An aspartate on a helix of the target, a VapC family toxin from a type II toxin-antitoxin system, holds the backbone of a minibinder's N-terminal loop through hydrogen bonds. Around it, leucines mingle with charged side chains. All structures and binding outcomes here come from computation, and none has been measured.

The target: MYLIDTNVWLERLLDQERSEEVGTFLNTIPSNQLFITDFAFHSIALILTRLNQPDGLRKFIQDIFTQGAVSLLHSNPSNIEPILKIIQNFELDFDDAYQYALAEHHNLILVSFDHHFDRTTRGKKTPAQVVESLEPDDTPPEAKTEEPPSPADN

The 94-residue starting binder: QFNILNSPEDRKKLEKAIEKYFDAVKDFADEHIEEFEEDEDETEEDTVDELESFGVSESESKELVSKYGTRAKKALEKADKDKDFNKKPKSLNN

Computed backbone of the complex, before any changes:
């Protein structure tokens, strides 16, 4: 089960360089195994409304909550001490520590592009790393550089 | 089944919107950068990370920091909160 960080959602929504990597991940993992924090959702909503894109936000909500089964997580204020310890131990900012704390509490794999999680004990995985761990077959067939390309290589 | 997450047209619309936003931020920063102080305690890497927390892509964050240094964050914050710029001084209440 996977907690998806804000930057992964935005990479796909804003069609950034790694959009297709995220798209493959989202189409591989059932949405009932995906989690988003209230913090990540608020950040996405803030960005889309700032961009004057309310229809994009409505469609995103439809995709993940209404039609999808993505779970929304939050931290109770009584759980602040684990977050403060994470900030101190790994030198994360509050936003990253909030995500990490919820991933740790729920025993989720944190999916993120943010290398700051690499200094933590749980770490993170990129969307591609998750997909590769699930499909160990011929994912890198393009390593055969001199072979003629297959006619329908998908 | 995802609609916007799997719609290239919808994602391209959002990409163009964020590009226009950052073009406007860069124009604002070009006009006003001398009004901002550099943060001597902050590295350029820290500034990139903070811009990413505002939703700026990694590549765009690095571009802003390459051009404006640690002032890039202050330029973004001011451009985003332009309507709130005329705050009263805090010296009476500290």

That aspartate is target D63. Each step changes the reference, meaning the best binder so far, and is compared with it. Changes carry forward only when a variant becomes the reference.

Problem: What do E15R, in the binder's first helix, and V56F, in a loop, do together?

Solution: They bring a large predicted gain and form the new reference. Binder E15 sat against the like-charged target D15, whereas arginine rests on target L14 and D15 and hydrogen-bonds to the L14 backbone. Binder F56 only grazes target Q16, but neighboring G55 gains a backbone hydrogen bond to it. Neither change can take sole credit.

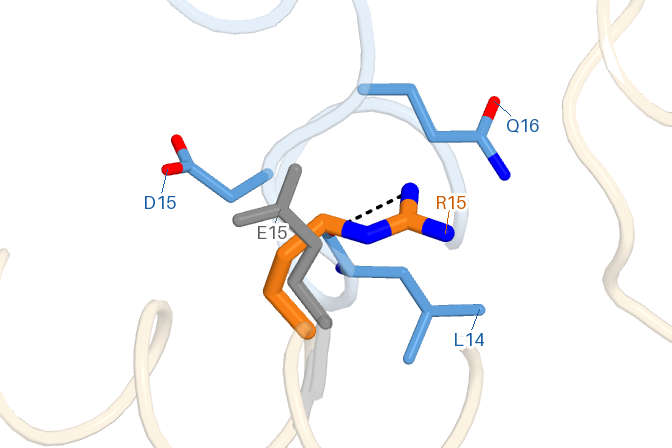
E15R near target L14, D15 and Q16, with the old side chain gray, the new one orange and target residues blue. Each close-up shows one of several predicted models, with close polar atoms joined by dashes; a bond that most other predictions lack is treated as absent in the text.

Problem: How about S7N in the N-terminal loop with I18K in the first helix?

Solution: The pair is predicted to be neutral. Binder position 7 makes no lasting contact either way. K18 keeps isoleucine's contact with target L51 and reaches target L14 and Q16, while binder R15 trades that L14 for a salt bridge to target D15. These exchanges may cancel.

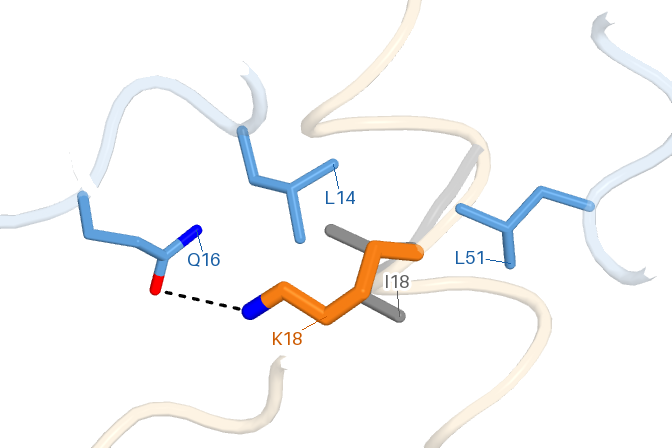
I18K beside target L14, Q16 and L51.

Problem: What follows from L5N in the N-terminal loop and F54Y in the second helix?

Solution: Predicted binding hardly moves. Binder N5 gives up leucine's packing against target R12, L26 and F60, but keeps the backbone bond to target D63 and adds a possibly compensating bond to the target's L13 backbone. Binder Y54 still leans on target R50.

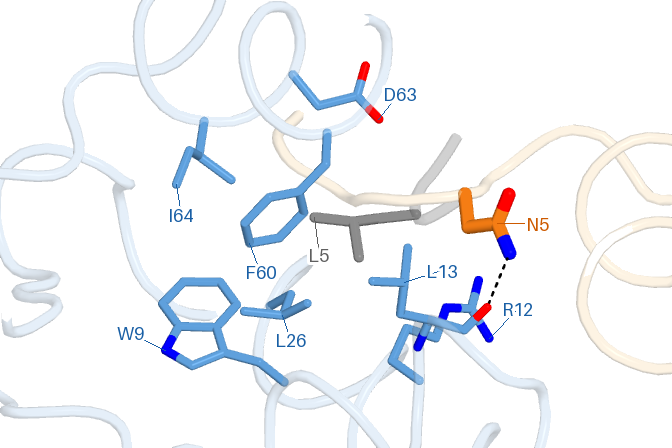
L5N among target R12, L13, L26, F60 and D63.

Problem: How does the binder take G55L, in a loop, with S59N in the third helix?

Solution: It comes out far behind in the prediction. Binder position 55 loses its backbone bond to target Q16, position 59 loses its bond to target E17, and the binder shifts. Glycine may allow a loop shape that leucine cannot.

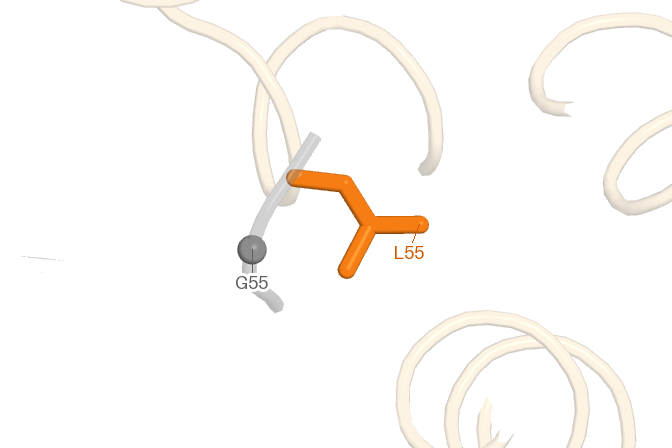
G55L, with the old binder laid onto the new pose and no target residue near enough to draw.

Problem: What about Y21F in the first helix and N86Y in the fifth?

Solution: The predicted effect is positive, so both join the reference. Binder F21 stays against target L51 without its hydroxyl, and Y86 reaches the same leucine where asparagine had no stable contact. More nonpolar cover for that leucine is a plausible reason.

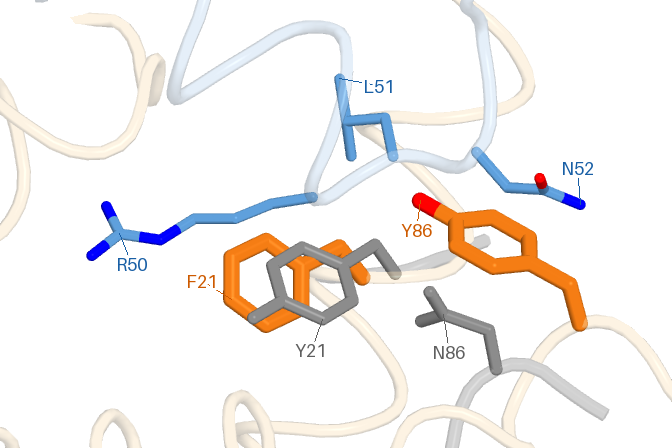
N86Y and Y21F near target R50, L51 and N52, with the old binder overlaid.

Problem: Where do I4K in the N-terminal loop and D80W in the fourth helix lead?

Solution: To a predicted loss. Binder I4 nestled against target L13, G56, K59 and F60. Lysine leaves that patch, and the loop's backbone bonds to target D63 disappear. Binder W80 adds packing on target L46 and I47 but forfeits the salt bridge to target R50. Either change could be responsible.

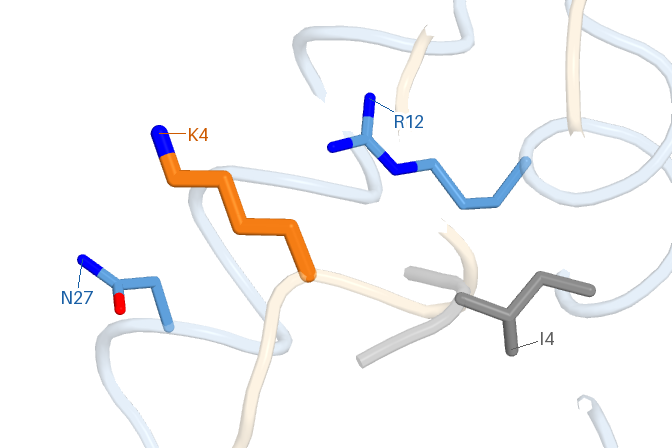
I4K near target R12 and N27, with the old binder overlaid.

Problem: What if the first helix takes R15P and A17K?

Solution: This variant is predicted to bind far worse. Binder R15 lay against target L14 and D15, and A17 against target Q53, but the variant cannot be placed reliably, so its contacts are unknown. Proline, lacking a backbone amide hydrogen, may disrupt the helix.

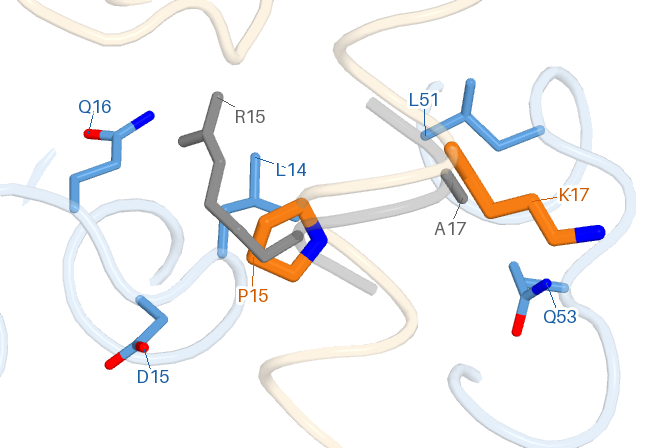
R15P and A17K with target L14, D15, Q16, L51 and Q53.

Problem: How do F54L in the second helix and S57Q in the following loop fare?

Solution: They are predicted to be deleterious. Binder Q57 touches target Q16 as serine did, but L54 only brushes target R50, where phenylalanine packed. A flat ring may suit that arginine better, though the changes are not separated.

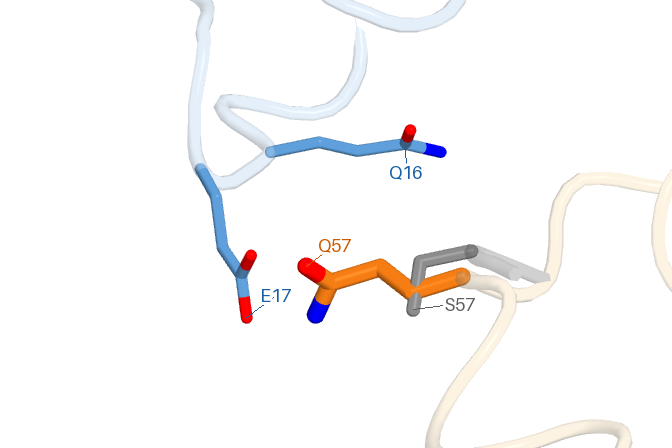
S57Q beside target Q16 and E17.

Problem: What does G55L do alone?

Solution: It causes a large predicted loss. Again the binder shifts and its backbone bond to target Q16 goes, while the leucine scarcely reaches target R50. This change needs no help from S59N to do harm.

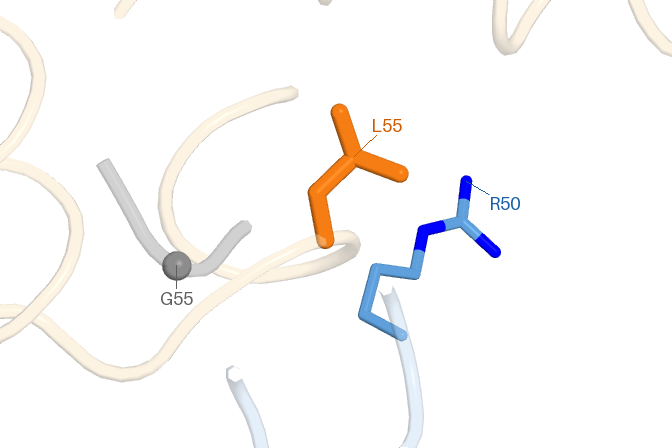
G55L near target R50, with the old binder overlaid.

Problem: What comes of N6Q in the N-terminal loop with S53F in the second helix?

Solution: The predicted effect is negative. Binder N6 hydrogen-bonded to target R12 and N27, while the longer glutamine lies on target K59 instead. Binder F53 finds target F39, but N3 loses its bonds to target D63 and Q67, suggesting an unsettled loop.

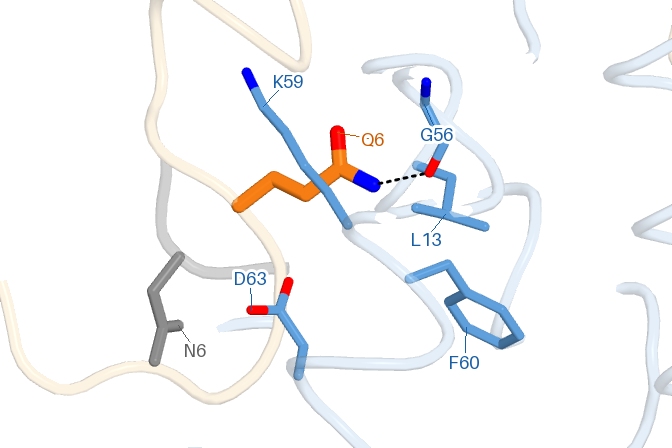
N6Q near target K59, F60 and D63, with the old binder overlaid.

Problem: And I4F in that loop, with K13E in the first helix?

Solution: The prediction is about level. Binder F4 retains much of isoleucine's packing and the backbone bond to target D63, so a ring seems tolerable. Binder position 13 merely skims target Q53 with either charge.

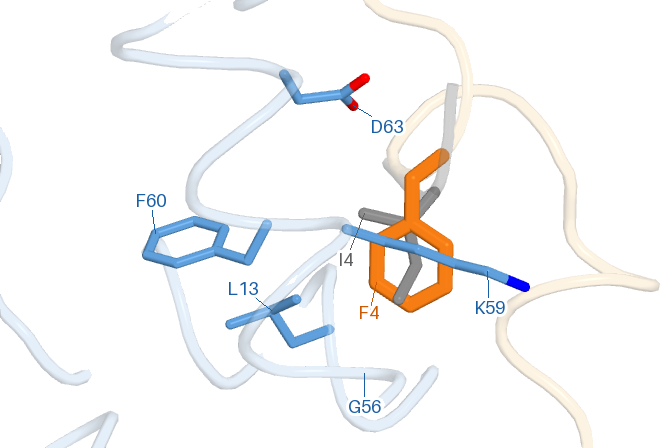
I4F among target L13, G56, K59, F60 and D63.

Problem: What happens with R11A in the first helix?

Solution: It is predicted to bind worse. Binder R11 formed salt bridges with target D15 and E20, whereas alanine just rests on that D15. The bridges apparently outweigh arginine's closeness to the positive target R12.

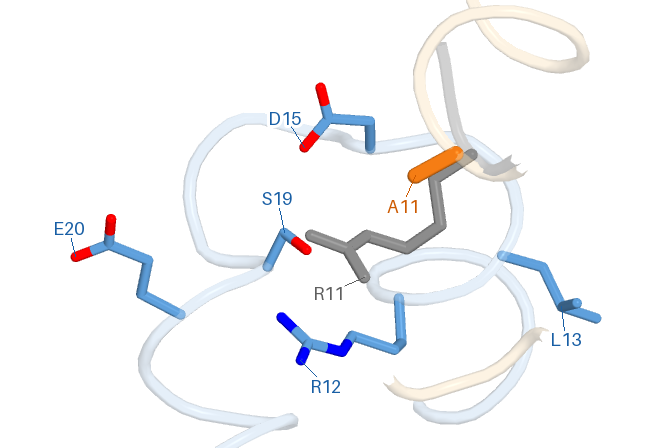
R11A near target R12, D15 and E20.

Problem: How do N3D in the N-terminal loop and S53G in the second helix compare?

Solution: They come out behind in the prediction. Binder D3 keeps the backbone bond to target D63 but loses asparagine's bond to target Q67. Binder G53 grazes target I47 as serine did, though glycine could also loosen the helix.

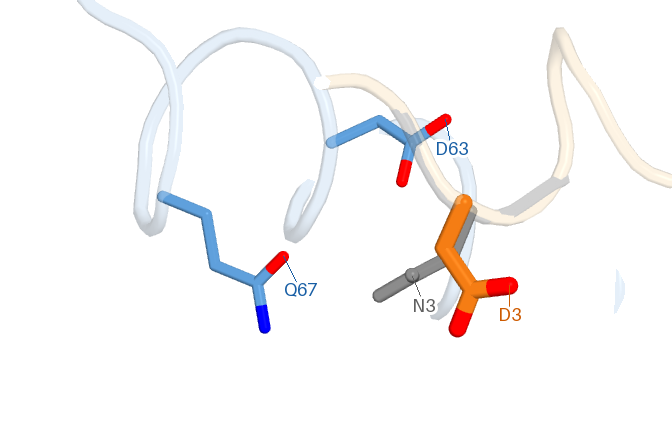
N3D beside target D63 and Q67.

Problem: What about N3Y instead, paired with K13L?

Solution: The result is a predicted loss. Binder Y3 also drops the bond to target Q67, and the new leucine finds no lasting partner. That missing bond is a shared suspect, although neither replacement of N3 is tested alone.

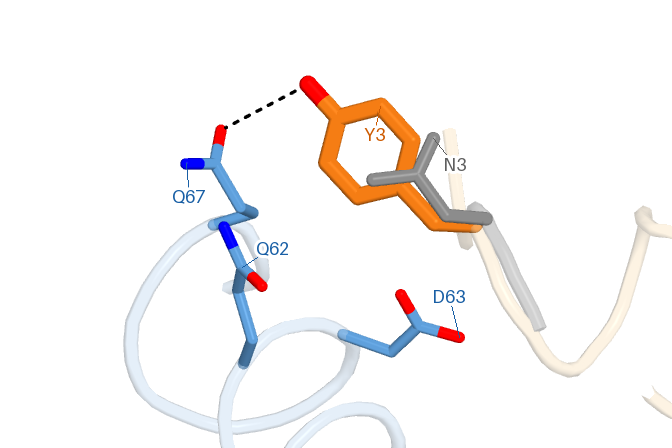
N3Y beside target Q62, D63 and Q67.

Problem: What does P89I do in the fifth helix?

Solution: It is predicted to be beneficial and enters the reference. Proline had no stable contact, while isoleucine settles on target L51. Binder N93 also gains hydrogen bonds to the target's L51 backbone and Q53. Both the nonpolar contact and a more regular helix may contribute.

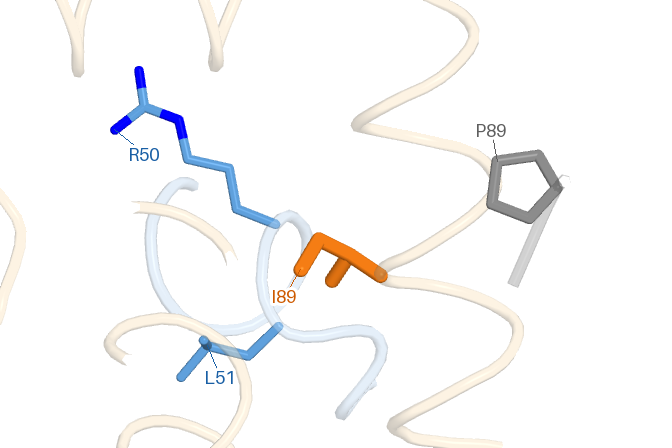
P89I near target R50 and L51, with the old binder overlaid.

Problem: What is the effect of I4T in the N-terminal loop with R15D in the first helix?

Solution: Predicted binding is essentially unchanged. Binder T4 keeps its backbone bond to target D63 but packs only on target K59, and the new aspartate faces the like-charged target D15. Binder F2 gains target L34 and V70, perhaps compensating. This cautions against explaining the first step by charge alone.

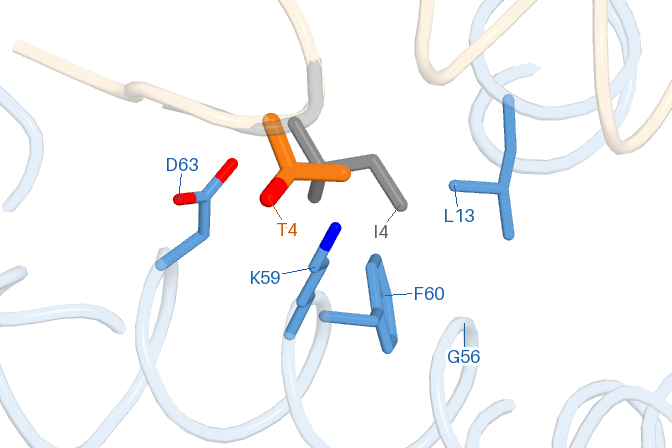
I4T among target L13, G56, K59, F60 and D63.

Problem: How does F2K, near the binder's N-terminus, fare?

Solution: It roughly ties in the prediction. Binder F2 lay against target L26, S31, D63 and I64, while lysine holds on to nothing consistently. The contacts do not explain why this costs so little.

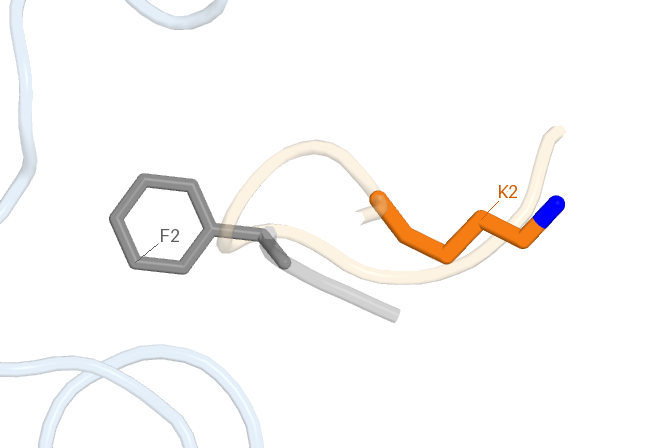
F2K, with the old binder overlaid and no target residue near enough to draw.

The best design carries E15R, Y21F, V56F, N86Y and P89I. It is predicted to bind far better than the start, with a confidently modelled interface.

Its sequence: QFNILNSPEDRKKLRKAIEKFFDAVKDFADEHIEEFEEDEDETEEDTVDELESFGFSESESKELVSKYGTRAKKALEKADKDKDFYKKIKSLNN

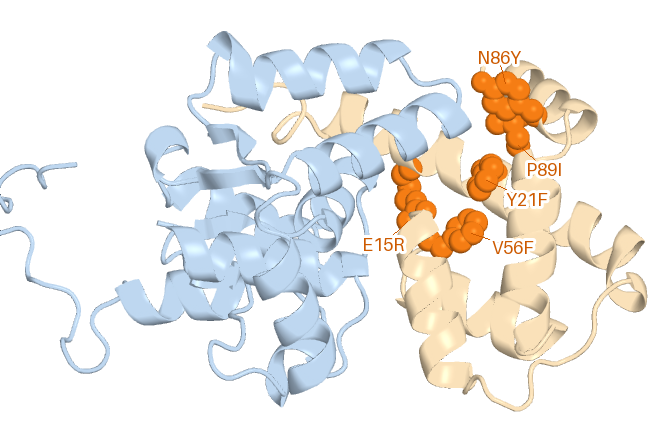
The final complex, with the target pale blue, the binder pale orange and side chains that differ from the start as orange spheres.

The predictions favor a binder that surrounds target L51 with nonpolar side chains, here I18, F21 and I89, and offers R11 to the acidic target D15 and E20. They also favor glycine at binder position 55, its backbone bonded to target Q16. Paired changes give less direct support to binder R15 with F56, F21 with Y86, an aromatic ring at 54 against target R50, and asparagines at 3 and 6 for target Q67 and N27.

The binder's N-terminal loop appears to do best with its backbone against target D63, while its side chains at 2, 4 and 5 tolerate some variety. The predictions argue against leucine at binder position 55 and alanine at 11 and, less certainly, against proline at 15 and lysine at 4.